# Changes to a minibinder against a Paenibacillus DUF3168 domain-containing protein

Target sequence: MFAITELVAFVQSVVPYTYYPNEFPVSAEDNSGYVRIHSGTVPSQWTSQRRPSIQIVVRGDNGPAAEKLANTIYEEFHRRHDCQIGDEHILAIFADQSAPLYLGLDDYHRVLYSINFTAIMLSRF

Starting minibinder, 87 residues: MSEKEKKEKLLELMEKLKKANAKEALLLLQKFAQENGEVFQFMMRKMRRQEDGLDFVPNLLDAIDFGTLTQEDVEKTIKFIDNIVNE

This is the structural model for those sequences.
Amino acid sequence: MFAITELVAFVQSVVPYTYYPNEFPVSAEDNSGYVRIHSGTVPSQWTSQRRPSIQIVVRGDNGPAAEKLANTIYEEFHRRHDCQIGDEHILAIFADQSAPLYLGLDDYHRVLYSINFTAIMLSRF
Amino acid sequence: MSEKEKKEKLLELMEKLKKANAKEALLLLQKFAQENGEVFQFMMRKMRRQEDGLDFVPNLLDAIDFGTLTQEDVEKTIKFIDNIVNE
């Protein structure tokens, strides 16, 4: 299983932005995001497949720009294949929803979007 | 295991699948996935790069795990393996 820091590095390499692991730190800039492993399945009985759930949250001070970024993340990761996160081969990545999820505004009127994916991988034996 | 050895294992699997009905093929694939995990992963990686493989691979994995493998799935799997071993 890949580490959160390896996932952050991978996401940064695909769609450049400032991403933090798991949550926004107190010092996070307005235009930043975070990445977390939300949940997933145990390795299956026969194929040993795993399907970890990945959440990318992006924050921005400009609504249209944040929406465009969220859509770019969606388009880059939905149906992505032939990729590696750390030492793990990812067979495919699929979005969990038809479009980025608008979360609204935070207390400082910054726009938030969530983009959720499922990665498909086989466990190493 | 070398790529040549992996392809030899896949050729053996394909020959058995050609002679199997859907229920026999399910058991063959379940056993192969458990006993030949490295070769099974190699097969999935090669299949996903082929035409229609990106959609087929997740469906095949679920069909093996949940026991819902159809004769059409078997025929597609044979075609994908044939492409791998003759690459």

The target site comprised a strand surface (Arg79, His81, Asp82, His89, Leu91, Ala92, Phe94, Ile120) and loop residues (Ser44 to Thr47, Gln49, Arg51, Leu122). Binder helices 2, 3 and 4 faced it. Each mutant was made from, and compared with, the best design so far, called the working design. All structures and binding effects described here were computed rather than measured.

## Q41H

Given Q41H in helix 3, the mutant was expected to roughly equal the starting design in binding. Histidine kept the contact with target Leu122 and reached target Phe125, while binder Phe40 lost contact with Leu122. The change was not kept.

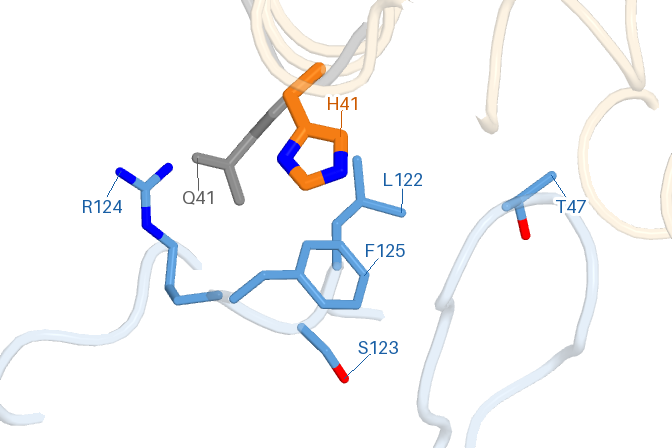
Q41H, with the old side chain gray, the new one orange and target residues, including Leu122 and Phe125, blue. Throughout, dashed lines are the polar contacts of just the one model drawn; the text follows the consensus of the predictions, so the two can differ.

## R48T

Introduced into helix 3, R48T produced a large predicted gain in binding and was carried forward. Threonine gave up arginine's salt bridge to target Asp82 but lay against target His81 and Leu91, and binder Arg45 took over the bridge. A compact side chain may have fitted better while a neighbor supplied the charge.

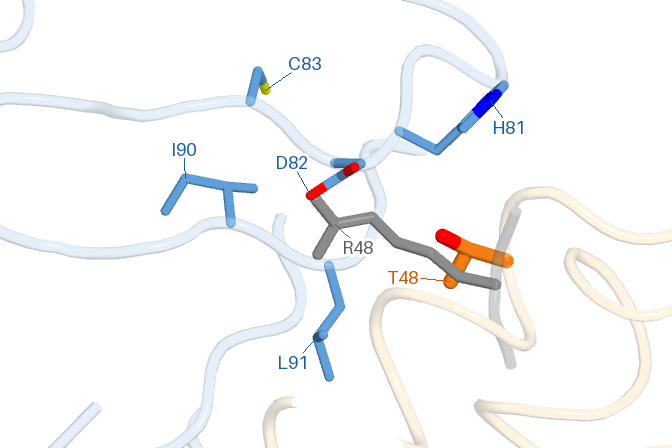
R48T beside target His81, Asp82 and Leu91.

## M44F/D62Q/D65Y

With M44F/D62Q/D65Y in helices 3 and 4, the complex was predicted to form far less readily. The mutant could not be placed reliably, so its contacts were unknown. Removing both aspartates, which had bonded to the target loop between Ser44 and Arg51, was a plausible cause.

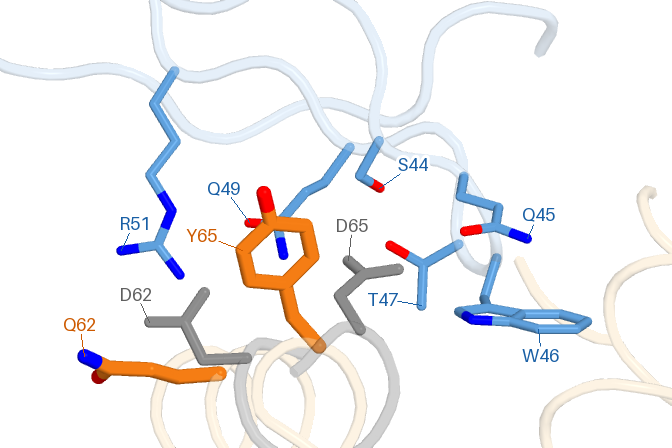
D65Y and D62Q overlaid on the earlier pose, near target Ser44, Thr47, Gln49 and Arg51.

## Q41H with Thr48 present

The helix 3 change Q41H again left predicted binding about the same. Histidine stayed against target His89 and Leu122 but lost glutamine's hydrogen bond to the target Phe125 backbone, suggesting that this bond mattered little.

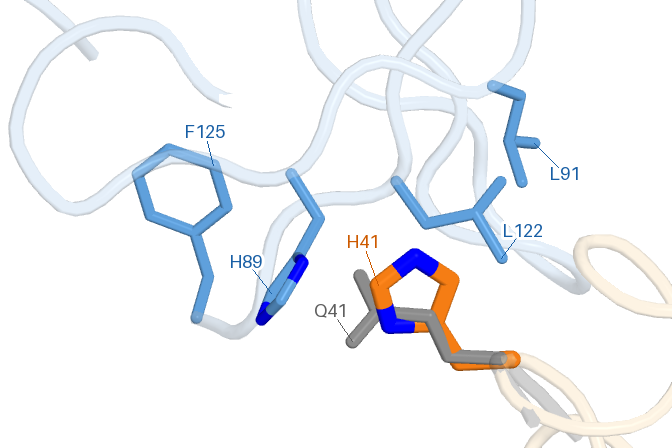
Q41H near target His89, Leu122 and Phe125.

## D65E

Given D65E in helix 4, the mutant was expected to fall far short of the working design. Aspartate had hydrogen-bonded to target Ser44, Thr47 and Gln49 and to the backbone of Trp46 and Thr47. Glutamate retained only Ser44 as a partner, probably because it was too long for the loop.

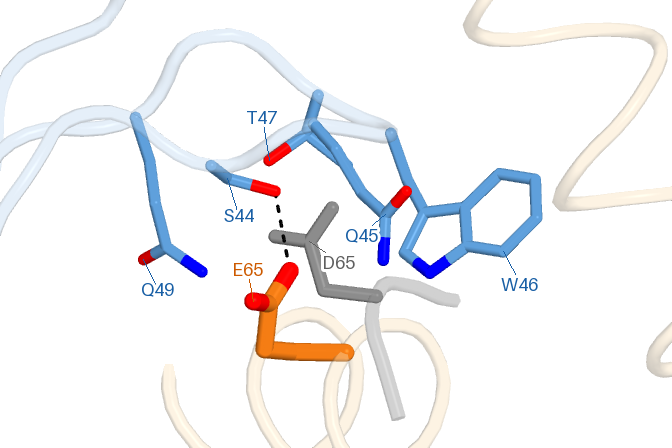
D65E at target Ser44, Trp46, Thr47 and Gln49.

## D82E

Introduced into binder helix 5, D82E made essentially no difference to predicted binding. Neither side chain made a lasting contact with the target.

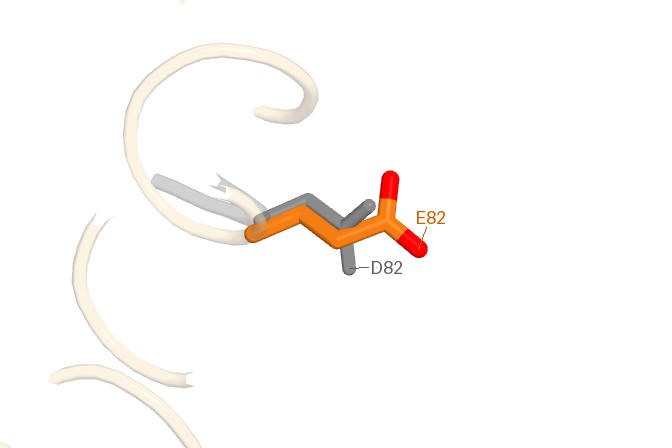
Binder D82E, with no target residue close enough to draw.

## A33M/Q34R/L61V

After A33M/Q34R/L61V, the modelled complex formed far less readily. In helix 2, Met33 settled against target Trp46 and Thr47, whereas Arg34 only grazed Trp46. In helix 4, Val61 lacked leucine's reach to target Leu122. Lost packing may have outweighed the gain, although no change was isolated.

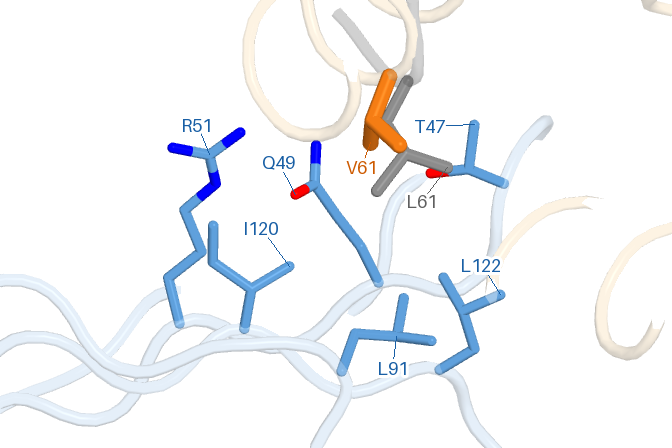
L61V near target Thr47, Gln49 and Leu122.

## Q41E/T48V/D82E

The helix 3 and 5 changes Q41E/T48V/D82E left predicted binding about level. Binder Glu41 gained a salt bridge to target Arg124, Val48 only brushed target His81 and Leu91, and Glu82 stayed off the interface. Gains and losses may have cancelled.

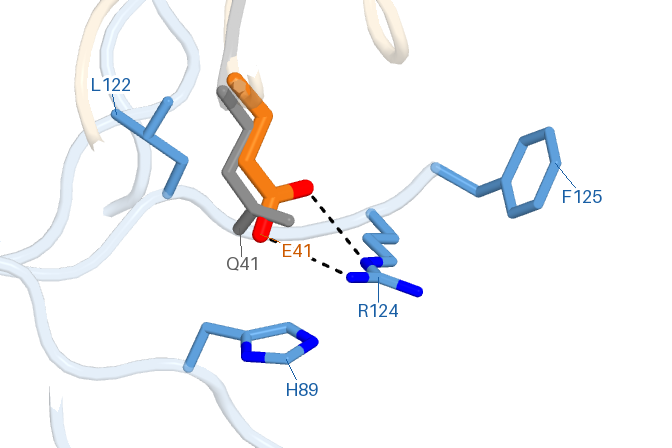
Q41E near target Leu122 and Arg124.

## E38K

Given E38K in helix 3, the mutant was expected to bind about as well as the working design. Both side chains rested on target Phe125, so charge appeared unimportant here.

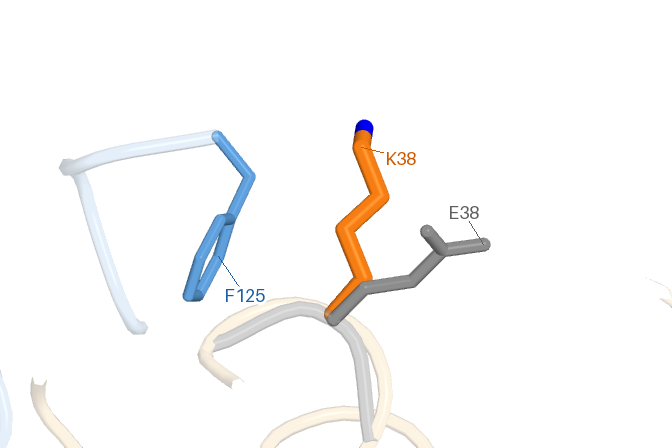
E38K beside target Phe125.

## Q34M/R45T/L61S

Introduced across helices 2 to 4, Q34M/R45T/L61S produced a large predicted loss in binding. Met34 still touched target Trp46, but Thr45 lost the bridge to target Asp82. Ser61 hydrogen-bonded to target Gln49 without replacing leucine's packing against target Thr47 and Leu122, which probably contributed.

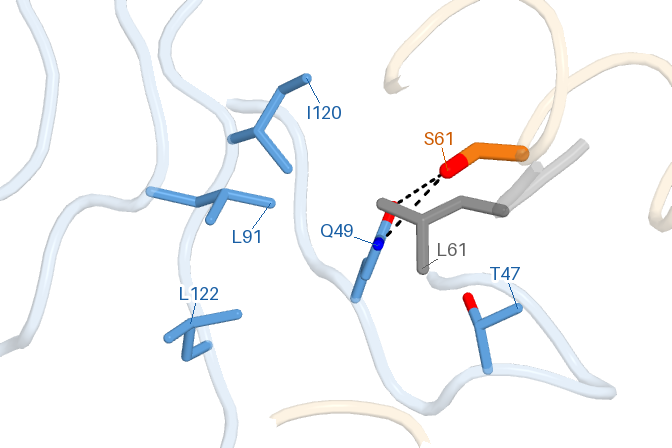
L61S near target Thr47, Gln49 and Leu122.

## E38F/D55E/D62G

With E38F/D55E/D62G, the complex was predicted to form far less readily. Phe38 still met target Phe125, but in helix 4, Glu55 lost the salt bridge to target Arg79 and Gly62 lost the bonds to target Gln49 and Arg51. These polar losses offered a likely joint explanation.

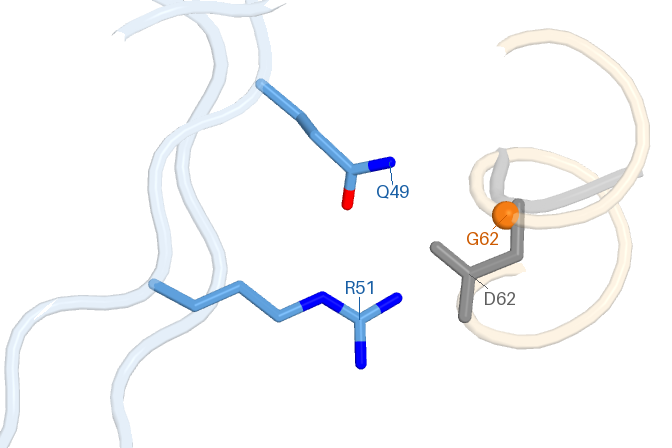
D62G facing target Gln49 and Arg51.

## K23Q/Q30R/D65N

The helix 2 and 4 changes K23Q/Q30R/D65N weakened predicted binding. Binder position 23 lay off the interface, and Arg30 remained against target Trp46. Asn65 bonded only to target Ser44, suggesting that the loop needed aspartate's carboxylate as well as its size.

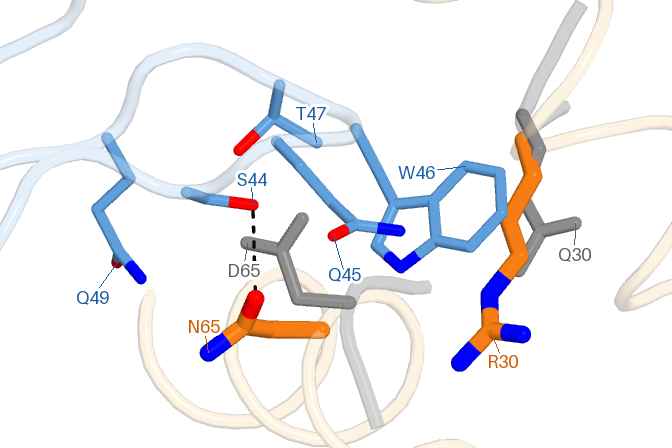
D65N and Q30R near target Ser44, Trp46 and Thr47.

## R45V

Given R45V in helix 3, the mutant was expected to roughly match the working design. Valine kept contact with target His89 but not Leu91 or Asp82, so the salt bridge acquired with R48T appeared dispensable.

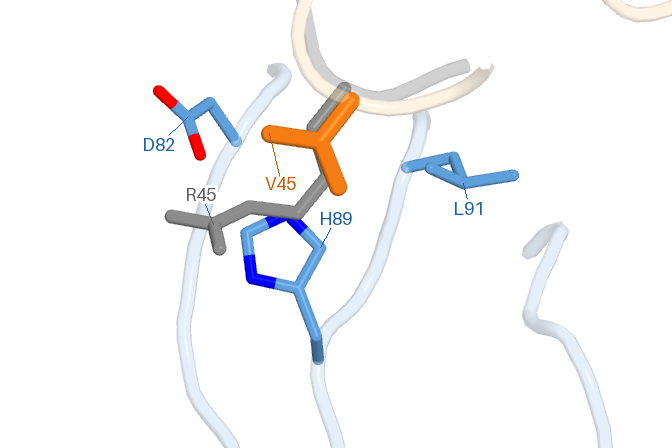
R45V near target Asp82, His89 and Leu91.

## Q30R/R49S/N59H

Introduced across helices 2 to 4, Q30R/R49S/N59H produced a predicted gain in binding, and all three changes joined the working design. Arg30 lay on target Trp46 as glutamine had, Ser49 gave up a salt bridge to target Asp82, and His59 had no persistent target partner. These contacts did not explain the gain.

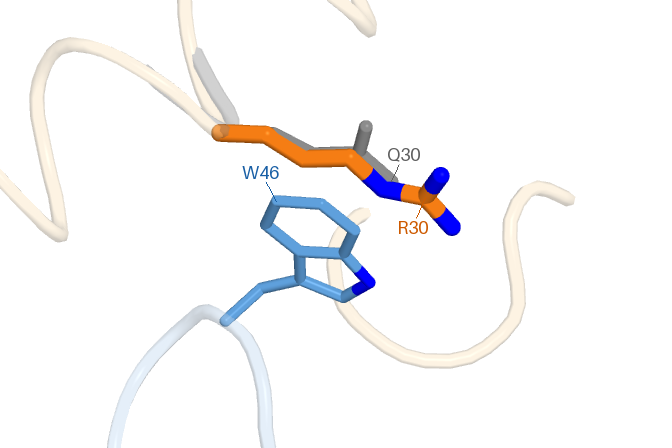
Q30R beside target Trp46.

## A33E

After A33E in helix 2, the modelled complex formed less readily. Alanine had only grazed the target loop, whereas glutamate bonded to target Ser48 and Arg124. However, binder Gln34 lost contact with target Trp46, as did binder Phe40 and Leu61 with target Thr47. The new bonds apparently did not repay that packing.

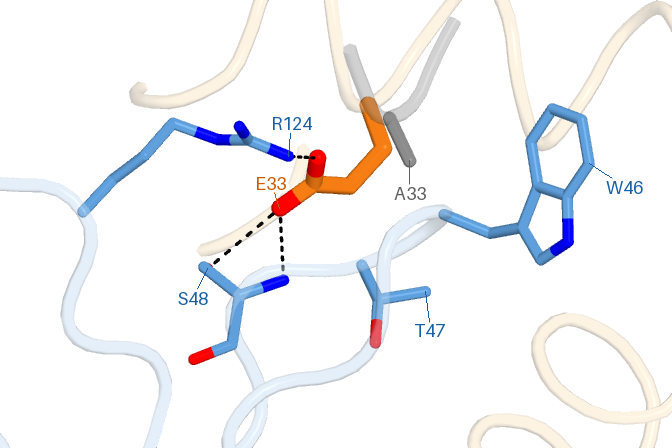
A33E near target Thr47, Ser48 and Arg124.

## L54D

The helix 4 change L54D greatly weakened predicted binding. Leucine had covered target Arg79, His81 and Phe94, while aspartate offered only a salt bridge to Arg79. This partly aromatic patch seemed to need nonpolar contact more than a complementary charge.

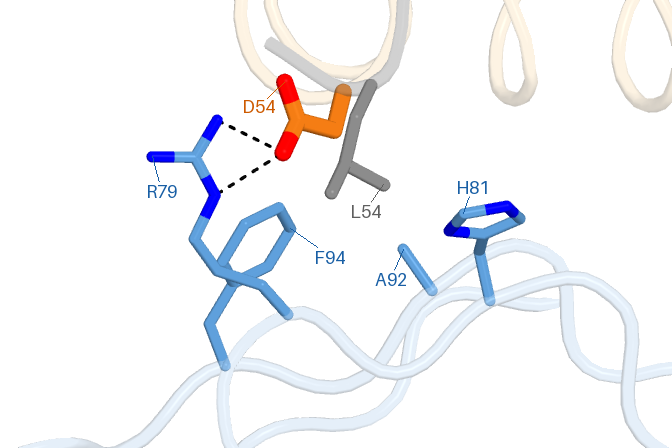
L54D facing target Arg79, His81 and Phe94.

## Q34M/T48S/L54H

Given Q34M/T48S/L54H in helices 2 to 4, the mutant was expected to bind far worse than the working design. Met34 stayed on target Trp46, and Ser48 traded packing for hydrogen bonds with target His81 and Leu91. His54 touched only target His81, so uncovering Phe94 may again have been costly.

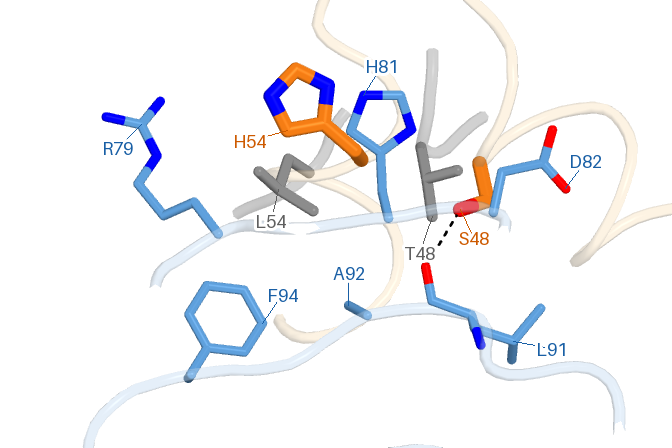
L54H and T48S near target His81, Leu91 and Phe94.

## T48Y/L54I/I64M

Introduced into helices 3 and 4, T48Y/L54I/I64M produced a large predicted loss in binding. Ile54 and Met64 kept their target partners, while Tyr48 exchanged target His81 for Ala92. Binder Asp65 also lost its bond to the target Trp46 backbone. Altered side-chain shapes may have shifted the binder, but the responsible change was unclear.

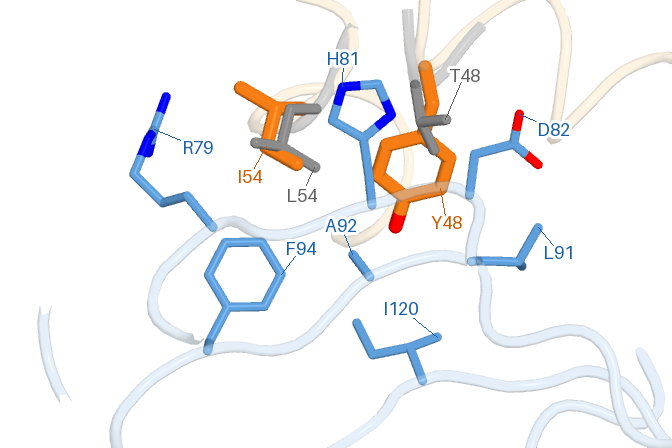
L54I and T48Y near target His81, Leu91, Ala92 and Phe94.

## L61K

With L61K in helix 4, the complex was predicted to form far less readily. Lysine hydrogen-bonded to target Thr47 and the Gln49 backbone, but left target Leu122 and brought a positive charge close to target Arg51. Repulsion and lost nonpolar packing probably both contributed.

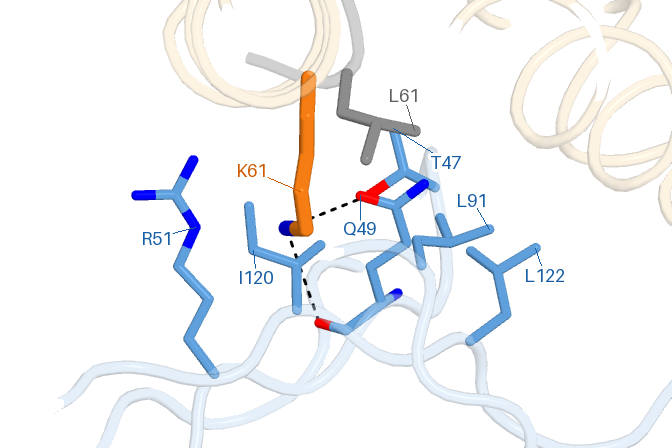
L61K near target Thr47, Gln49, Arg51 and Leu122.

## Final design

The best design overall carried Q30R/R48T/R49S/N59H. It was predicted to bind far better than the starting design, with a confidently modelled interface.

Final sequence: MSEKEKKEKLLELMEKLKKANAKEALLLLRKFAQENGEVFQFMMRKMTSQEDGLDFVPHLLDAIDFGTLTQEDVEKTIKFIDNIVNE

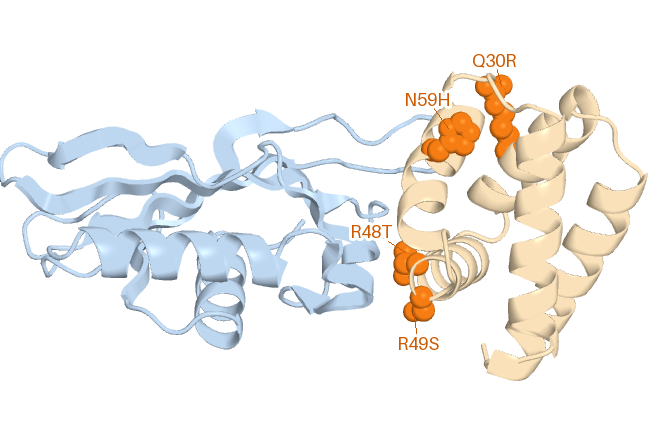
The final complex, with the target pale blue, the binder pale orange and the Q30R/R48T/R49S/N59H side chains as orange spheres.

## What the predictions favored

The predictions favored an interface carried by binder helix 4. Leucine suited position 54, over target Arg79, His81 and Phe94, and position 61, against target Thr47 and Leu122. Aspartate suited position 65, where its short acidic side chain engaged the target loop from Ser44 to Gln49. Binder Asp55 and Asp62, paired with target Arg79 and Arg51, also appeared worth keeping, although they were changed only in combinations.

In helix 3, compact threonine was strongly preferred to arginine at position 48, beside target His81 and Leu91, while binder positions 38, 41 and 45 tolerated the single changes tried. Q30R/R49S/N59H was favored as a set. The predictions argued against placing charge at either leucine position, lengthening or neutralizing binder Asp65, and adding polar bonds at the expense of existing packing.